A binder at this site had to cover a helical surface on which a few hydrophobic side chains (phenylalanine, isoleucine, leucine and methionine) lay among glutamates, arginines and amides. The problem was to bury the greasy groups while giving their polar neighbours suitable partners. The target was the KfrA N-terminal DNA-binding domain-containing protein from Endozoicomonas, possibly just one domain of it, and the binder was a nanobody. All structures and outcomes described here were predicted by computation, and none was measured in an experiment.

Target sequence: MESDNLEKLQHRVTEAEAFEASILRNLEETQHRVGECSERLTRLNSQMALLESSHEADEELAKKMDALKTELDDAEAVYREQTAQESRLQKMELDAINHLKVARNELKIAQLKSGS

Starting nanobody: QVQLVESGGGLVQAGGSLRLSCAASGSTSGINYMGWYRQAPGKERELVAAIIVENGATYYADSVKGRFTISRDNAKNTVYLQMNSLKPEDTAVYYCAAYDGKTGKEYWGQGTQVTVSS

This is the structural model for those sequences.
Amino acid sequence: MESDNLEKLQHRVTEAEAFEASILRNLEETQHRVGECSERLTRLNSQMALLESSHEADEELAKKMDALKTELDDAEAVYREQTAQESRLQKMELDAINHLKVARNELKIAQLKSGS
Amino acid sequence: QVQLVESGGGLVQAGGSLRLSCAASGSTSGINYMGWYRQAPGKERELVAAIIVENGATYYADSVKGRFTISRDNAKNTVYLQMNSLKPEDTAVYYCAAYDGKTGKEYWGQGTQVTVSS
Repeated sequence: MESDNLEKLQHRVTEAEAFEASILRNLEETQHRVGECSERLTRLNSQMALLESSHEADEELAKKMDALKTELDDAEAVYREQTAQESRLQKMELDAINHLKVARNELKIAQLKSGS
Repeated sequence: QVQLVESGGGLVQAGGSLRLSCAASGSTSGINYMGWYRQAPGKERELVAAIIVENGATYYADSVKGRFTISRDNAKNTVYLQMNSLKPEDTAVYYCAAYDGKTGKEYWGQGTQVTVSS
């Protein structure tokens, strides 16, 4: 009975640890992807600024700007998707940390009560 | 690409139960967690429960802990949400989500309405 309760509490700690570790790994990978998306946007915006500073208005420049605008639209969409995912993972990680702290405290209290 | 198909929503009296299902199909090998979100009118979408594919670890929001159970059929890439002791506050559109850890893409179902009458 008492040893069964400690086993259940230890399992909850182990499960909370596994969940937190998995979410943290996903968060770190997403933060790396957000960084890559940000770098791509910086590069594309710089390229667009250079084309926009040209005073020559010809068909080839217009085609280059149209292609770059399409690339910028795609890069912005991916950036929004990745930052939204980062936000969800950050909240999930914070919640996982708090649940882990609670689970560890409950196990510690139960261990002290059992005279361990 | 991954497609998520939800089922099991409906109208139920307070204190009742419902079981939601979400089947994932397509290129699912990179999916590393699946879960359920819900969105009530005028509120933000919130995570309800999640399960990690590789180790089966689960998470529950405090508001549903002890009442809801998430489970997964690994062979079918299907997750379930068993919802017991339902309350009017559980009324929302429930969305299945899957996260591909290899690509960073997140996939969403179209949602299923759960309505709990008092």

Residues are numbered sequentially along each chain, with no antibody numbering scheme. In the starting model, the binder's CDR2 lay around target F19, CDR1 reached target I23, N26 and M92, and CDR3 met a polar stretch that included target R33, Q85 and R88. Each design was made by editing the current lead, which at first was this starting nanobody.

Once N55L was introduced in CDR2, the nanobody became a much weaker binder in the prediction. The asparagine had hydrogen-bonded to target S22, which a leucine side chain cannot do. The variant could not be placed on the target with confidence, so the missing bond was only a possible cause.

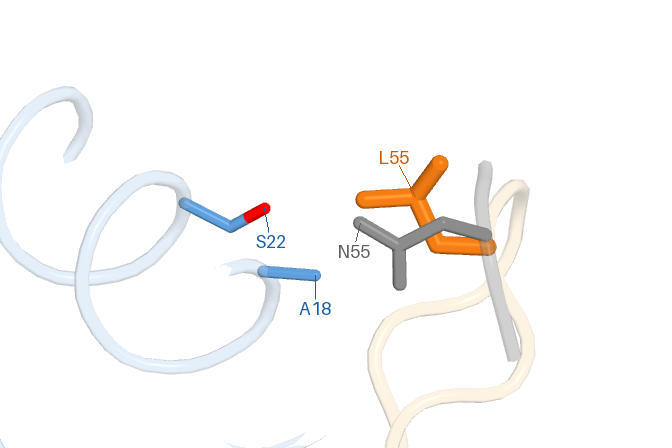
N55L laid onto the earlier design's pose near target A18 and S22, with the old side chain gray, the new one orange and target residues blue. Dashes in these pictures mark polar contacts in a single prediction; the description keeps to bonds found in a majority of the models.

Carrying Y59R in CDR2, the binder was severely impaired in predicted binding relative to the current lead. The tyrosine had rested against target F19, D95 and H99 and hydrogen-bonded to D95. Arginine might in principle pair with that aspartate, but no reliable pose emerged, and a flexible, charged chain was probably a poor substitute for the ring.

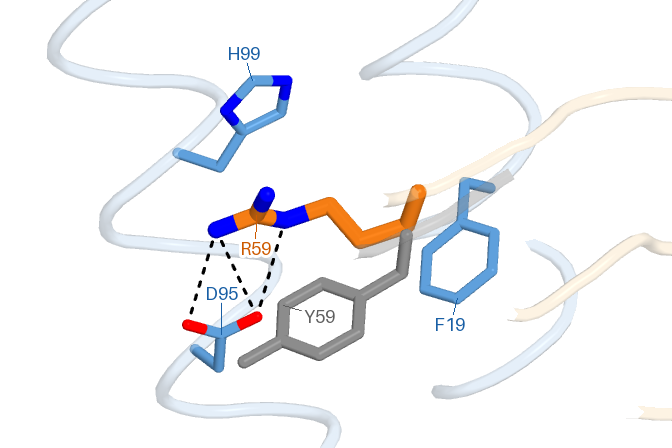
Y59R with target F19, D95 and H99.

The modelled interaction made by the G101H variant gained strength over the current lead. This CDR3 glycine had offered only a backbone hydrogen bond to target R33. Histidine kept it and added a hydrogen bond to target E29, which plausibly outweighed the contacts that binder Y33 lost with target Q85 and L89. G101H was carried forward.

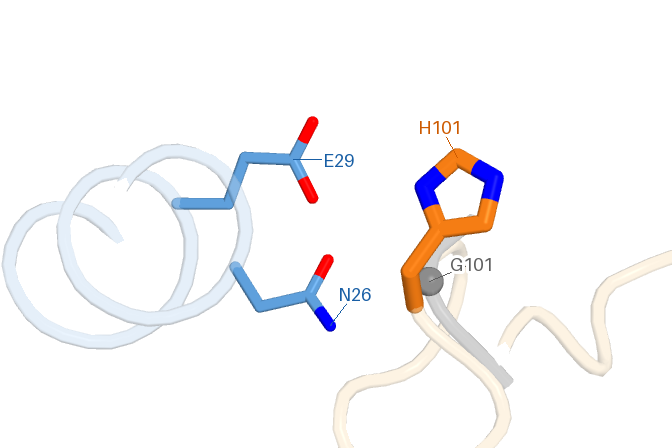
G101H with target N26 and E29.

The T58N variant appeared, in the model, to bind less strongly than the current lead. In CDR2, the threonine had held target E15 through both its backbone and its hydroxyl, whereas asparagine only grazed target E15 and F19. An amide can also donate hydrogen bonds, but its longer reach apparently did not suit this glutamate.

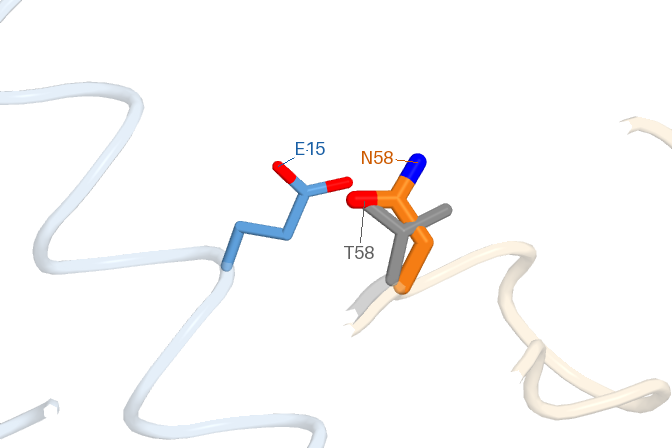
T58N with target E15.

When G104A was put into CDR3, predicted affinity for the target rose. The glycine had made a backbone hydrogen bond to target Q82, while alanine bonded to target Q85 instead and packed against E29 and R33. Nearby, binder Y99 gave up its contacts with target T30 and Q85 and formed hydrogen bonds to E29 and the backbone of N26. Binder Y37 settled against target R88, and binder H101 lost its bond to R33. The gain may therefore have come from a reseated loop as well as from the added methyl group. G104A joined G101H in the current lead.

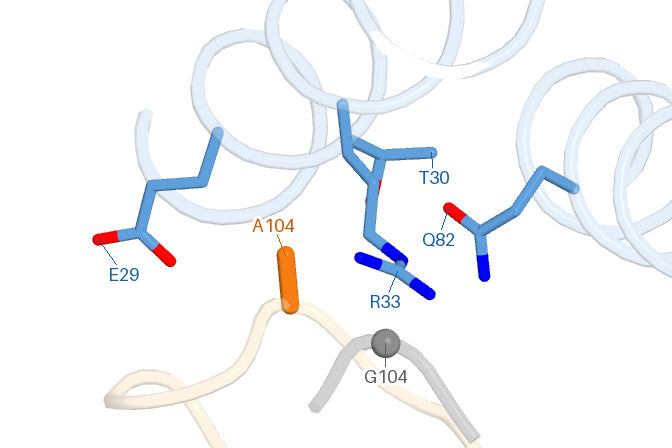
G104A with target E29, T30, R33 and Q82.

The K105R edit in CDR3 left computed affinity about where it was. Lysine had only brushed target Q82 and Q85, and arginine made similarly faint contact with these and with R33. Exchanging one positive side chain for another at the rim seemed to matter little, and the edit was not kept.

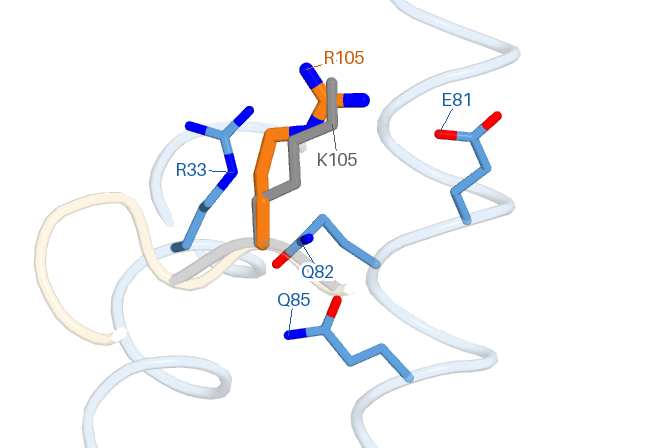
K105R with target R33, E81, Q82 and Q85.

Once Y99F was introduced in CDR3, the nanobody became a weaker binder in the model. The tyrosine had packed on target N26 and hydrogen-bonded to its backbone and to E29. Phenylalanine lay against target R88 instead, while binder Y37 lost that arginine and binder A104 lost target R33. The two side chains differ only by a hydroxyl, which suggested that this group held the ring in place.

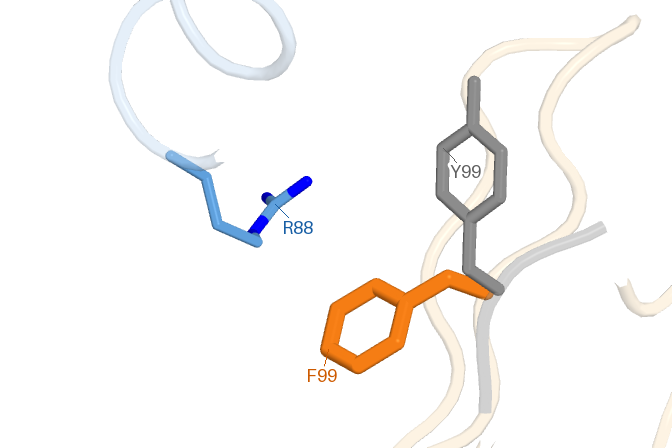
Y99F with target R88, the old binder laid onto the new pose.

Carrying K105W, the binder was essentially unchanged in predicted binding. Where lysine had hardly reached the target, the indole packed against target V78, E81 and Q82. These added contacts brought no clear benefit, perhaps because they lay at the exposed edge of the site, and the current lead kept its lysine.

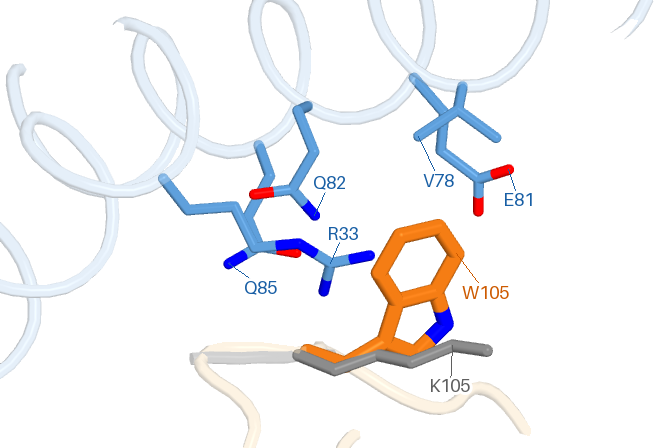
K105W with target R33, V78, E81, Q82 and Q85.

The computed interaction made by the T58S variant kept roughly the strength of the current lead. Serine reproduced the threonine's backbone and side-chain hydrogen bonds to target E15. Taken with T58N, this implied that a hydroxyl close to the backbone mattered and the methyl group was dispensable. Threonine stayed in place.

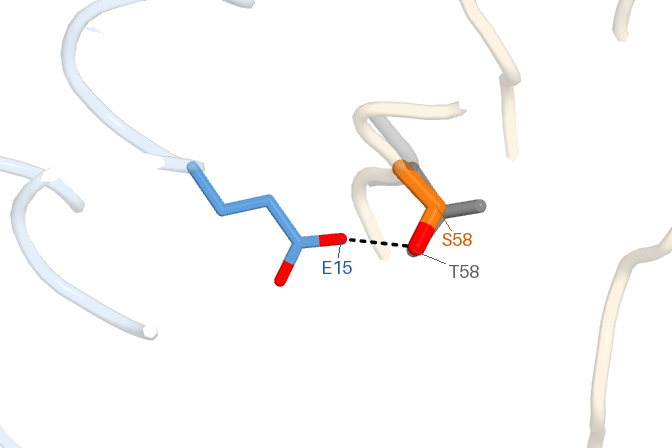
T58S with target E15.

The prediction was that the A104L variant bound less strongly than the current lead. Leucine still packed on target E29 and R33, but its backbone hydrogen bond moved from target Q85 back to Q82. Binder Y99 returned to target T30 and lost its bonds to E29 and the N26 backbone, and binder E106 replaced Y37 in packing on target R88. The larger side chain seemed to undo much of the arrangement that had come with alanine.

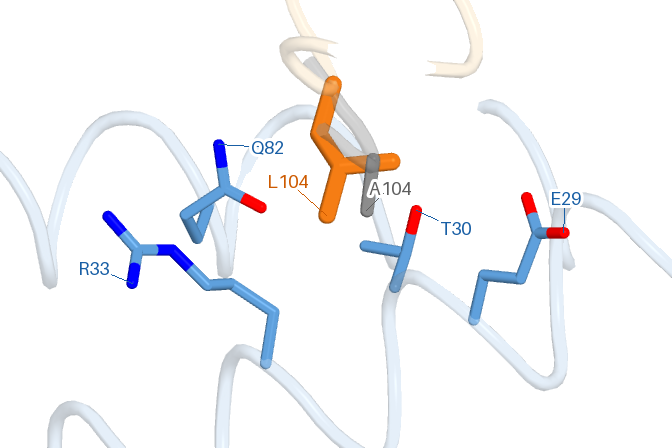
A104L with target E29, T30, R33 and Q82.

When Y33W was put into CDR1, predicted affinity held. Tryptophan covered target I23 and M92 as the tyrosine had, and added a hydrogen bond to target N26. Either aromatic evidently suited this hydrophobic patch, but the extra bond gave no clear advantage and the edit was not adopted.

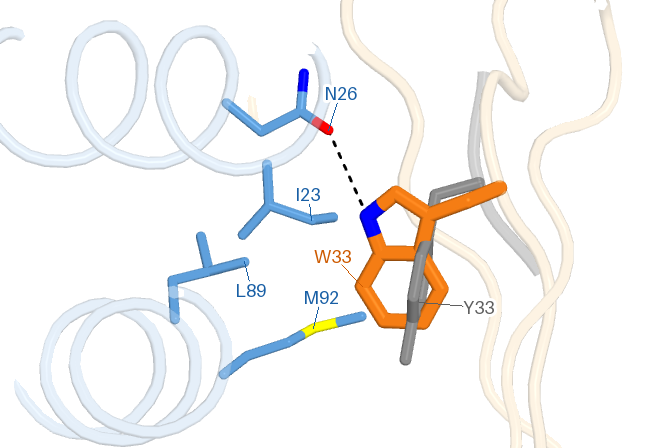
Y33W with target I23, N26, L89 and M92.

The Y59I edit heavily compromised modelled affinity. Isoleucine touched target F19, D95 and H99, like the tyrosine, and also reached A96. Elsewhere, binder Y33, Y99 and K102 gained contacts, but Y99 and A104 lost target E29, and binder E106 lost its backbone bond to target Q85. The local contacts did not explain so large a drop. Since arginine had also fared badly here, the tyrosine's flat ring may have helped to seat the whole binder.

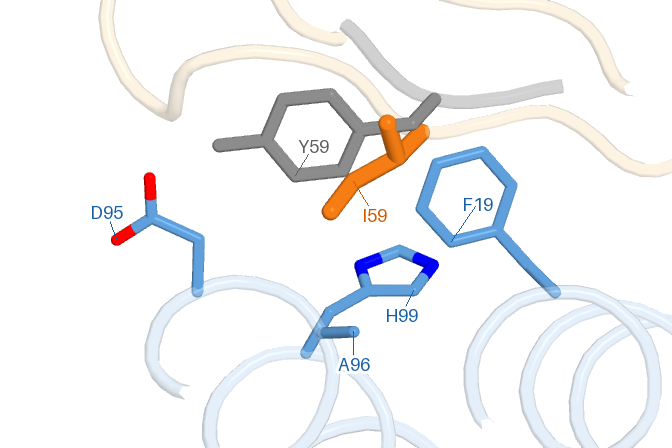
Y59I with target F19, D95, A96 and H99.

Once I52L was introduced in CDR2, the nanobody became a weaker binder by prediction. Leucine kept the isoleucine's packing on target F19 and S22 and added A18. However, binder A57 shifted from target F19 toward E15, Y37 lost target R88, and Y99 picked up target T30. The two isomers are similarly hydrophobic, so the position of the branch probably mattered for the fit around F19.

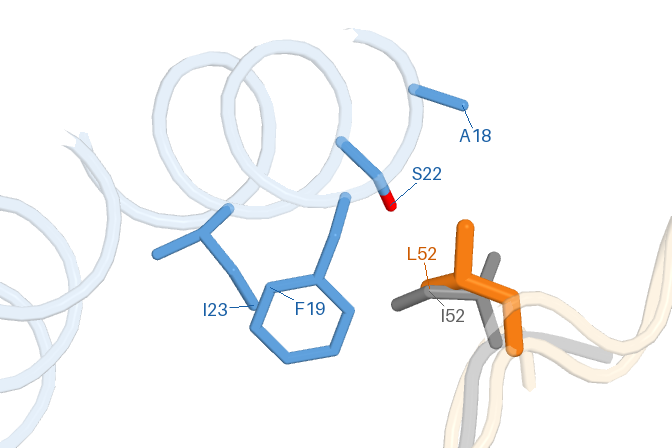
I52L with target A18, F19, S22 and I23.

Carrying Y99W, the binder was greatly impaired in computed binding. Tryptophan hydrogen-bonded to target N26 and packed on N26, Q85 and L89, but lacked the tyrosine's bonds to E29 and the N26 backbone. Binder A104 lost target E29 and Q85, and Y37 lost R88. New links from binder K102 to target R33 and from K105 to target E81 did not compensate, and the bulkier ring may have displaced the loop.

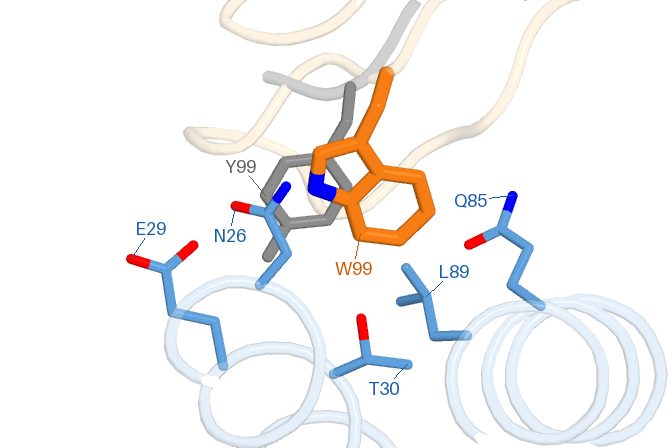
Y99W with target N26, E29, T30, Q85 and L89.

The predicted interaction made by the E106K variant lost a great deal of strength against the current lead. This CDR3 glutamate had formed a salt bridge with target R88, and had both packed on target Q85 and bonded to it through the backbone. The variant gave no trustworthy pose. Reversing the charge would be expected to turn attraction to R88 into repulsion.

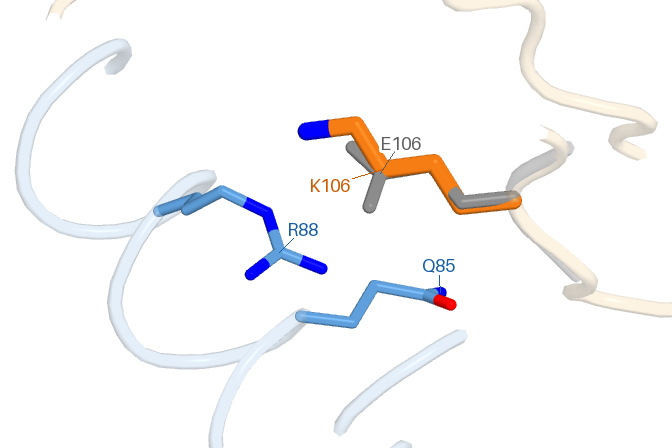
E106K laid onto the earlier design's pose, with target Q85 and R88.

In the model, the A57N variant appeared to bind far less strongly than the current lead. The small CDR2 alanine had sat against target A18 and F19. With asparagine the model found no convincing placement, possibly because a larger, polar group did not fit that close, nonpolar contact.

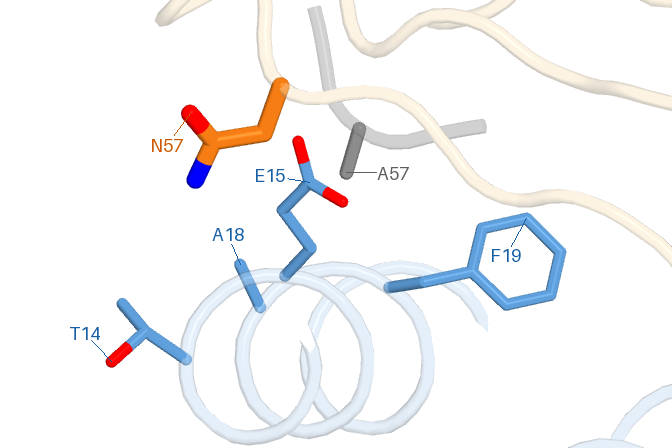
A57N with target T14, E15, A18 and F19.

When Y99L was put into the binder, predicted affinity fell sharply. Leucine packed on target N26 and L89 but made none of the tyrosine's hydrogen bonds. Every replacement tried here had lacked the hydroxyl and lost the bond to target E29, and phenylalanine, the closest in shape, had cost the least. Both the hydroxyl and the ring thus seemed to contribute.

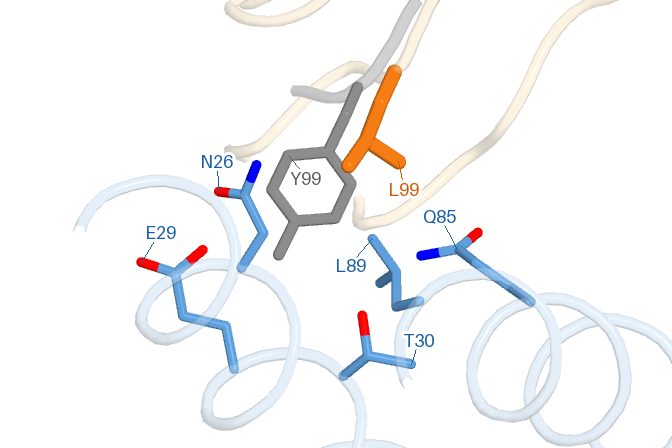
Y99L with target N26, E29, T30, Q85 and L89.

The best design overall was G101H/G104A, which was predicted to bind better than the starting nanobody, with an interface modelled at moderate confidence. H101 was no longer among its clear contacts, so the histidine's role in the final pose remained uncertain.

Final nanobody: QVQLVESGGGLVQAGGSLRLSCAASGSTSGINYMGWYRQAPGKERELVAAIIVENGATYYADSVKGRFTISRDNAKNTVYLQMNSLKPEDTAVYYCAAYDHKTAKEYWGQGTQVTVSS

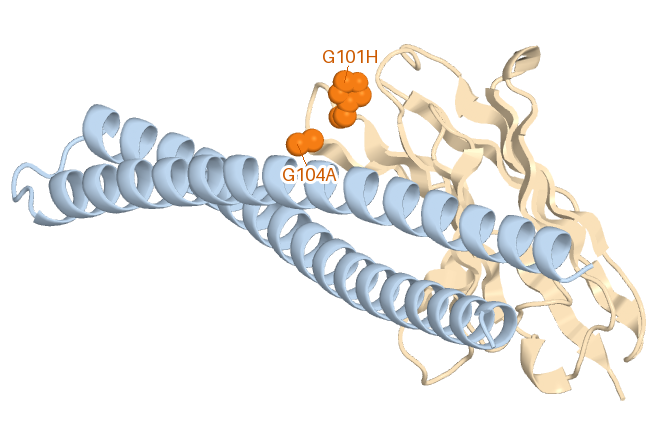
The final complex, with the target pale blue, the binder pale orange and the side chains changed by G101H/G104A as orange spheres.

On the CDR2 side, the predictions favored a closely fitted cover for target F19, made of isoleucine at binder position 52, alanine at 57 and tyrosine at 59. They also favored threonine or serine at 58 for target E15, and retaining asparagine at 55. In CDR1, either tyrosine or tryptophan at 33 served for target I23 and M92. In CDR3, they favored tyrosine at 99 for target N26 and E29, histidine over glycine at 101, alanine at 104 against target E29 and R33, and glutamate at 106 opposite target R88. Position 105 tolerated both replacements tried. The predictions argued against a positive charge facing R88, larger side chains at 57 or 104, and trading the side chains at 55 or 99 for purely hydrophobic ones. Extra contacts alone did not reliably improve predicted binding.